The surface that this binder covered lay on a polyketide cyclase/dehydrase from Actinomycetes, where a helix ran beside a patch of strands and loops. The binder was a 72-residue miniprotein that set two helices against that surface.

The target sequence: MPNVTVSKELPVSKEQAWALLTDLSRYEEWLSLHQGWRSELPAELSQGAKVTEIIAIMGMANKIEWNFDSYEAPSTVRMSGTGMAGVKIAFTLSVQENGSGSAASIDADFSGQMVVGAIGTAIAKTARKELEQSLDTFAGLLG

The starting binder: MTERERLELRRRQLIGYYEFVALLYEIMGRRLKKKLSQGDFDEYSAVKRDALILMHIVAGQIAEVEAMIARA

On the target, the strands and loops offered mostly greasy side chains, including M58, M60, M84, A85 and M114, along with the polar Q113. The helix added A118 and I119 and, farther along, the positively charged K125 and K129. A script chose the mutations, making each mutant from the baseline, the best binder so far. All structures and outcomes here were computed rather than measured, so every statement about binding is a prediction from a modelled interface.

We begin with L to A at position 24, in the binder's first helix, which ranked far lower than the baseline. The leucine had rested against the target's M60 and I119, and with alanine the complex could not be modelled reliably. Such a short side chain probably left a hollow between those hydrophobic residues.

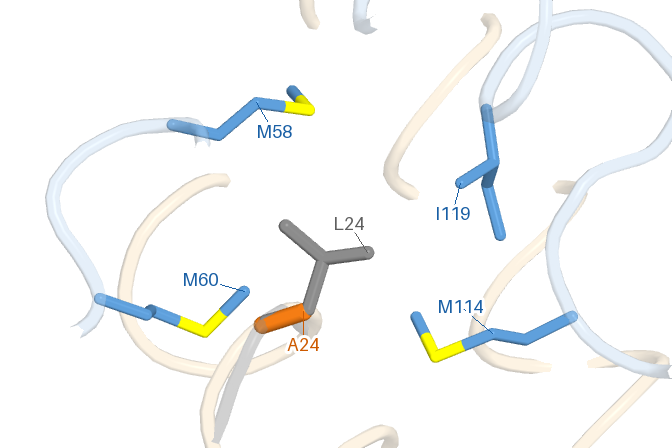
L to A at position 24, laid onto the earlier pose near target M58, M60, M114 and I119, with the old side chain gray, the new one orange and target residues blue. Throughout, dashed lines are the polar contacts of just the one model drawn; the discussion ignores those that don't recur across predictions.

D to V at position 50, in the second helix, came out far behind in the prediction. The aspartate had touched the target's I119 and made a hydrogen bond to the backbone of A118. Valine kept the touch but could not form the bond, which suggests that the polar link was the valuable part.

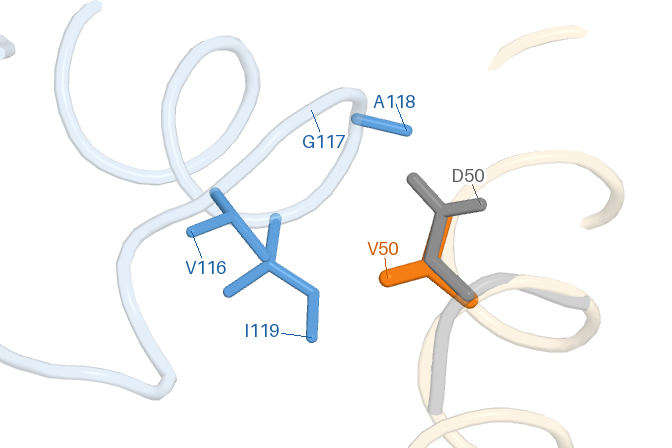
D to V at position 50, beside target V116, G117, A118 and I119.

Y to Q at position 17, in the first helix, was computed to be favorable. The tyrosine had lain against the target's A85 and G86, whereas glutamine hydrogen-bonded to Q113 and leaned on M114. The binder's F20 traded target N62 for V87, and its V58 reached M114. A slimmer side chain may have let the hydrophobic faces settle together. This mutant became the baseline.

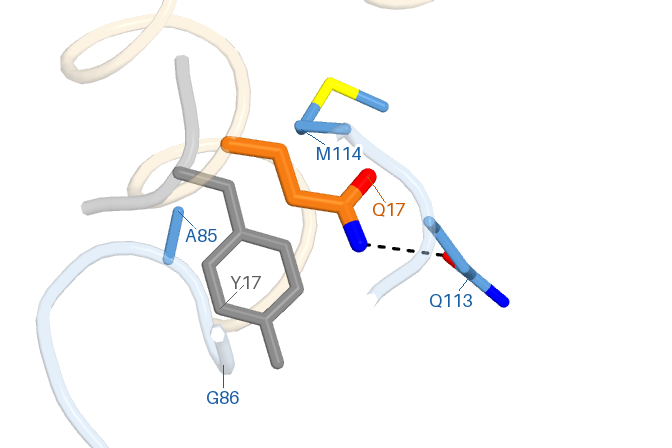
Y to Q at position 17, with target A85, G86, Q113 and M114.

With L to R at position 23, also in the first helix, the ranking stayed about level. Arginine met the target's M60 just as leucine had, presumably through the carbon stretch of its side chain. The baseline kept its leucine.

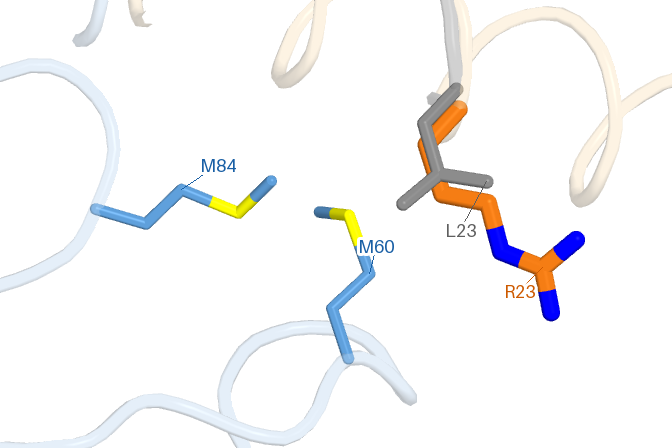
L to R at position 23, near target M60 and M84.

E to D at position 43, in the second helix, ranked higher. Glutamate had touched the target's A122 and formed a salt bridge with K125, and aspartate retained only the bridge. The contacts alone did not explain the gain, though a shorter acid has less flexibility to give up on pairing. The aspartate was carried forward.

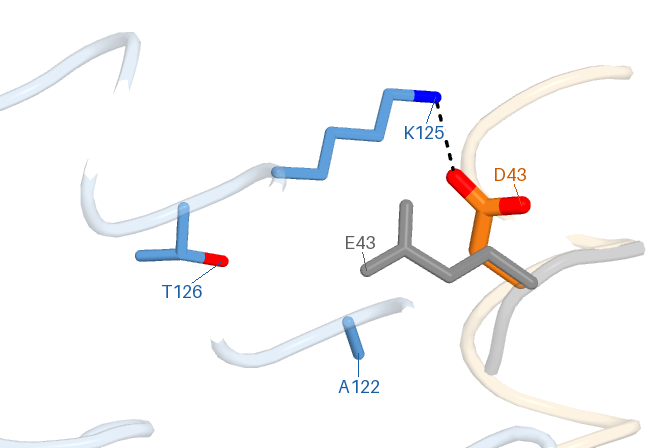
E to D at position 43, with target A122, K125 and T126.

The next mutant combined G to P at position 16 with Q to N at position 17, and the prediction was essentially unchanged. Proline, like glycine, only grazed the target's A85, while asparagine preserved the hydrogen bond to Q113 and the contact with M114. The binder's D43 and D50 drew closer to target K125 and A118, respectively, without evident benefit. Neither mutation was kept.

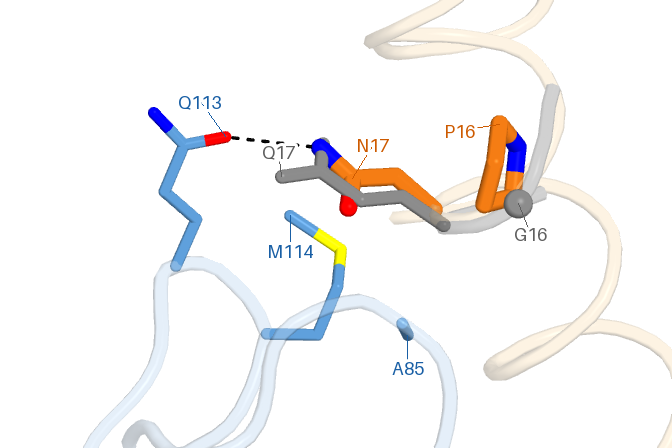
G to P at position 16 and Q to N at position 17, near target A85, Q113 and M114.

Q to N at position 17, this time with V to A at position 47 in the second helix, came out ahead in the prediction. Asparagine stayed against the target's M114 but gave up the bond to Q113. Alanine touched A118, where valine had also reached I119, and the binder's L54 left M114.

Elsewhere, the binder's R31 gained a hydrogen bond to target T126, and its D40 formed salt bridges with K125 and K129. Less bulk may have let the helices seat differently, but neither mutation could be credited alone. Both entered the baseline.

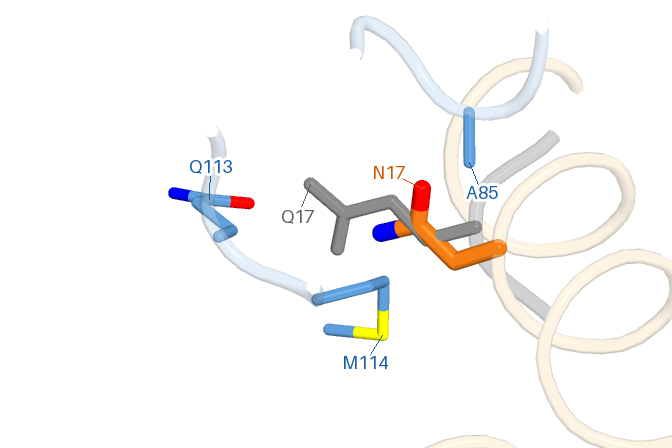
Q to N at position 17, with target A85, Q113 and M114.

F to N at position 20, in the first helix, was computed to be strongly unfavorable. The phenylalanine had nestled among the target's M60, M84, A85, V87 and M114, and asparagine yielded no trustworthy placement of the binder. A small polar amide was probably a poor substitute for a ring in such oily surroundings.

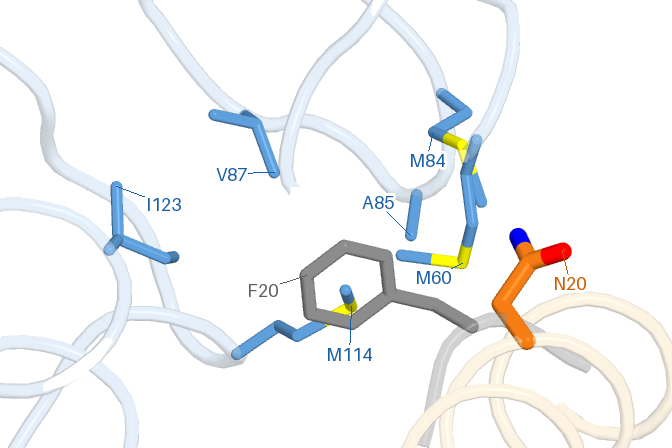
F to N at position 20, among target M60, M84, A85, V87, M114 and I123.

Pairing F to Y at position 20 with L to F at position 24 gave a mutant that ranked lower. Tyrosine lost the target's V87 and hydrogen-bonded to N62. The new phenylalanine kept leucine's partners, M58, M60 and I119, and added M114, while the binder's N17 and V58 slipped off that methionine. The extra bulk may have crowded the patch, although the two effects could not be separated.

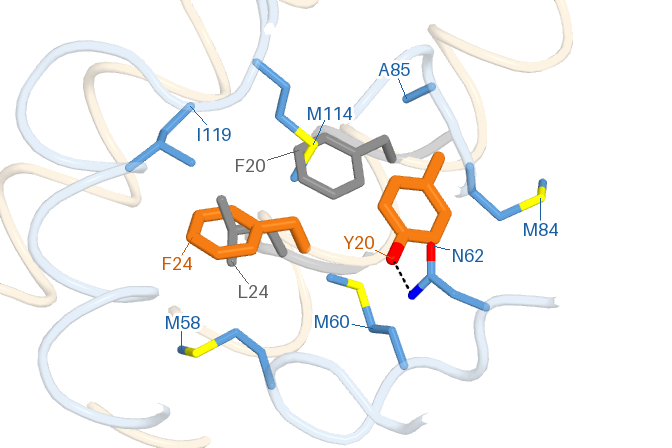
F to Y at position 20 and L to F at position 24, with target M58, M60, N62, M84, A85, M114 and I119.

F to V at position 20 fell far behind in the prediction. Valine still met the target's M84, A85 and M114, but fell short of M60 and V87. Nearby, the binder's V21 lost target M114 and its L24 lost I119. Being hydrophobic was apparently not enough, and the site seemed to need the ring's size too.

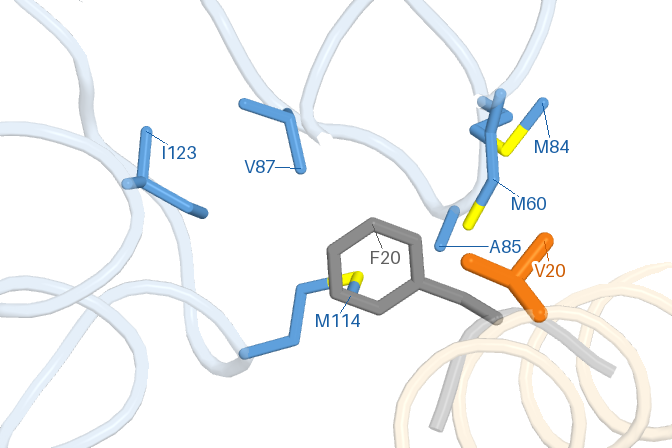
F to V at position 20, among target M60, M84, A85, V87, M114 and I123.

D to E at position 40 and I to A at position 53, both in the second helix, were together computed to be unfavorable. Aspartate had paired with the target's K125 and K129, but glutamate merely brushed K129. The binder's R31 also lost its bond to T126, and its Y44 left K125. Position 53 had no lasting contact in either form, so suspicion fell on the longer acid, though this mutant could not settle the matter.

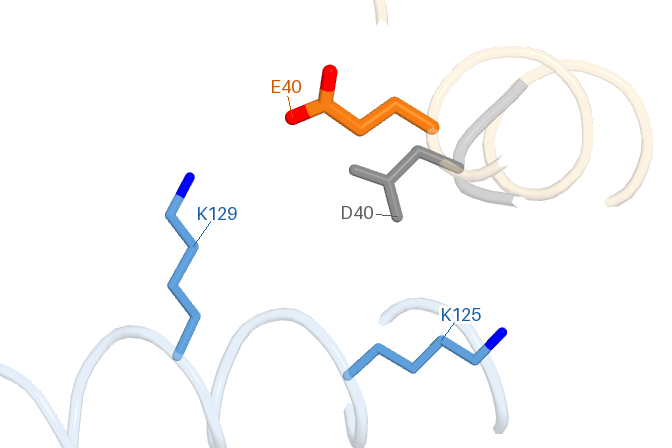
D to E at position 40, near target K125 and K129.

A mutant with D to E at position 43 and M to E at position 68 ranked far lower. Glutamate at 43 held the salt bridge to the target's K125 but lost aspartate's close fit against T121 and K125, and the binder's Y44 came away from that lysine. Position 68, late in the second helix, made no consistent contact before or after. These changes hardly accounted for so large a drop.

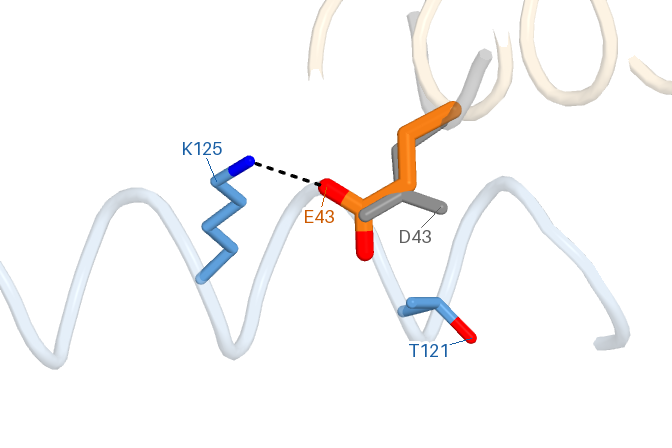
D to E at position 43, beside target T121 and K125.

R to L at position 10, early in the first helix, made no real difference to the ranking. Arginine had only skimmed the target's Q113, and leucine found no regular partner, so there was probably little to lose. The baseline stood.

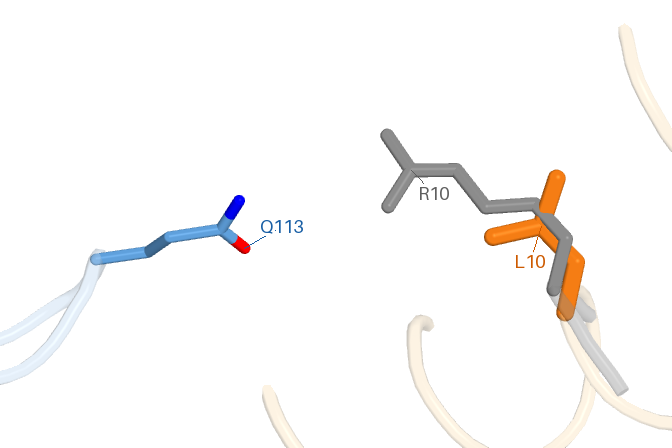
R to L at position 10, near target Q113.

For A to S at position 51, in the second helix, the prediction was about even. Both small side chains sat at the fringe of the target's I119, where a hydroxyl seemed neither useful nor costly. Alanine stayed.

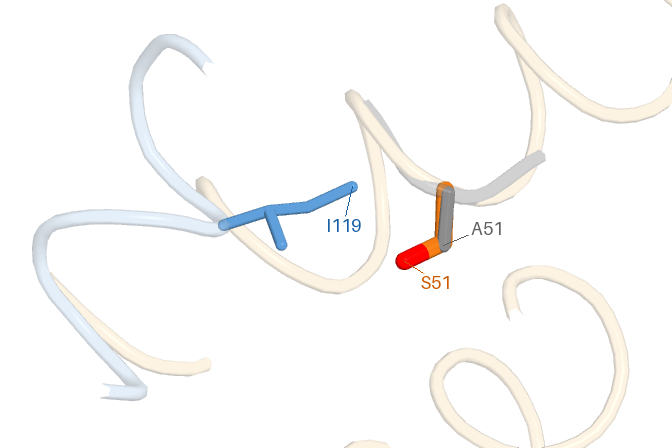
A to S at position 51, near target I119.

On its own, D to E at position 43 came out behind in the prediction. Glutamate still touched the target's K125 and formed the salt bridge, but it lost T121, and the binder's Y44 again left K125. With the charge unchanged, length was the likely cause, in keeping with the earlier gain from shortening this residue. The drop was smaller than with the position 68 mutation present, hinting that the latter had carried its own cost.

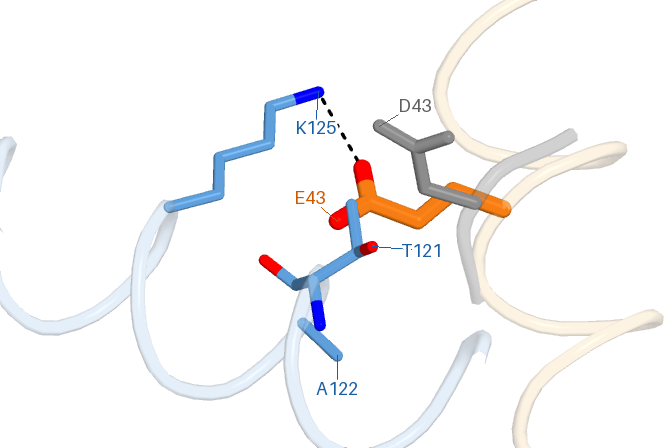
D to E at position 43, with target T121, A122 and K125.

N to V at position 17, together with Y to G at position 44 in the second helix, was computed to be highly unfavorable. Asparagine had rested on the target's M114 and tyrosine on K125, and the mutant gave no dependable model of the complex. Glycine removes the ring and tends to weaken a helix, while branched valine may have fitted poorly. Either could have been responsible.

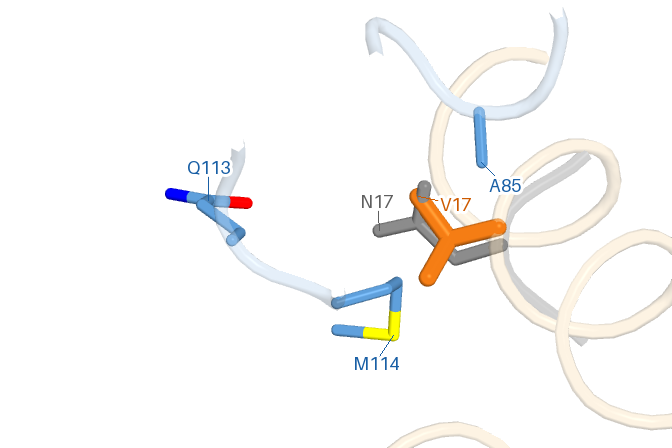
N to V at position 17, laid onto the earlier pose near target A85, Q113 and M114.

D to Q at position 40 ranked lower. The salt bridges to the target's K125 and K129 gave way to a faint touch on K129, and the binder's Y44 lost K125. Glutamine is both neutral and longer than aspartate, and either difference could have spoiled the pairing.

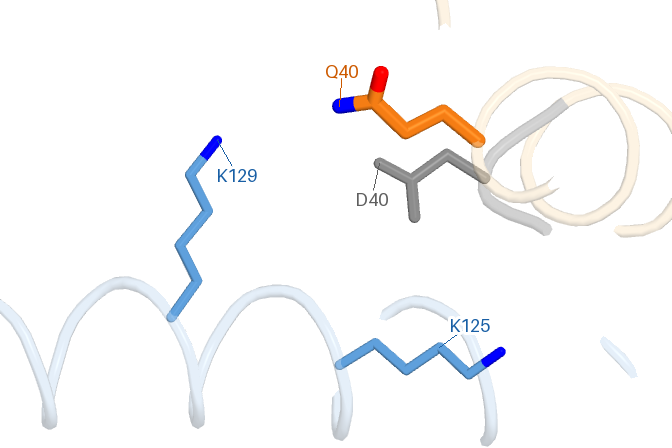
D to Q at position 40, near target K125 and K129.

D to E at position 40, made alone, came out behind in the prediction. Despite its charge, glutamate held neither of the target's lysines, and the binder's R31 and Y44 let go of T126 and K125, respectively. Regained contacts from the binder's N17 to Q113 and L54 to M114 did not compensate. The site appeared to need aspartate's short reach, with charge alone insufficient.

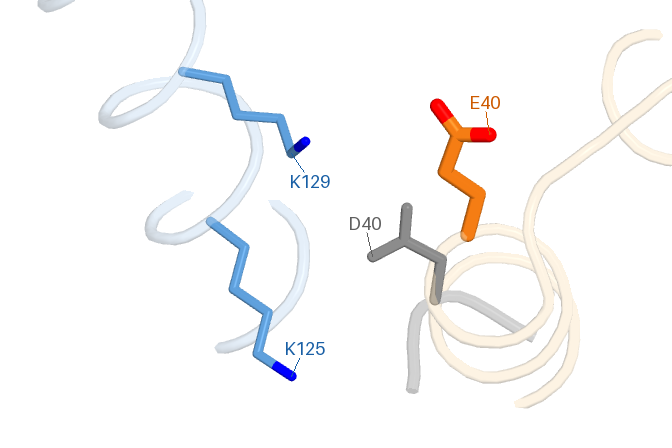
D to E at position 40, with target K125 and K129.

The best design overall was therefore the baseline carrying Y to N at position 17, E to D at position 43 and V to A at position 47. It ranked far higher than the start, and its interface was predicted with confidence.

Its sequence: MTERERLELRRRQLIGNYEFVALLYEIMGRRLKKKLSQGDFDDYSAAKRDALILMHIVAGQIAEVEAMIARA

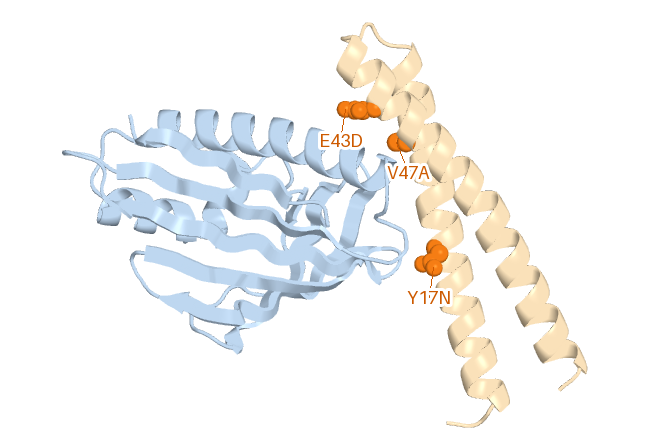
The whole final complex, with the target pale blue, the binder pale orange and the side chains that differ from the start as orange spheres.

So what did this target want from a binder? On its methionine-rich patch, the predictions favored phenylalanine at binder position 20 and leucine at 24, with a modest amide at 17 beside target M114. Along its helix, they favored aspartates: at binder position 50 for the backbone of A118, at 43 for K125, and at 40 for K125 and K129. Alanine at 47 belonged to the preferred arrangement, though it was never tested alone, and the binder's R31 and Y44 supplied supporting contacts. Positions 10, 23 and 51 tolerated the substitutions tried.

The predictions argued against shrinking the hydrophobic residues at 20 or 24, enlarging both at once, removing the hydrogen-bonding group at 50, or lengthening the acids at 40 and 43. Above all, they favored a well-filled hydrophobic center flanked by short acidic side chains.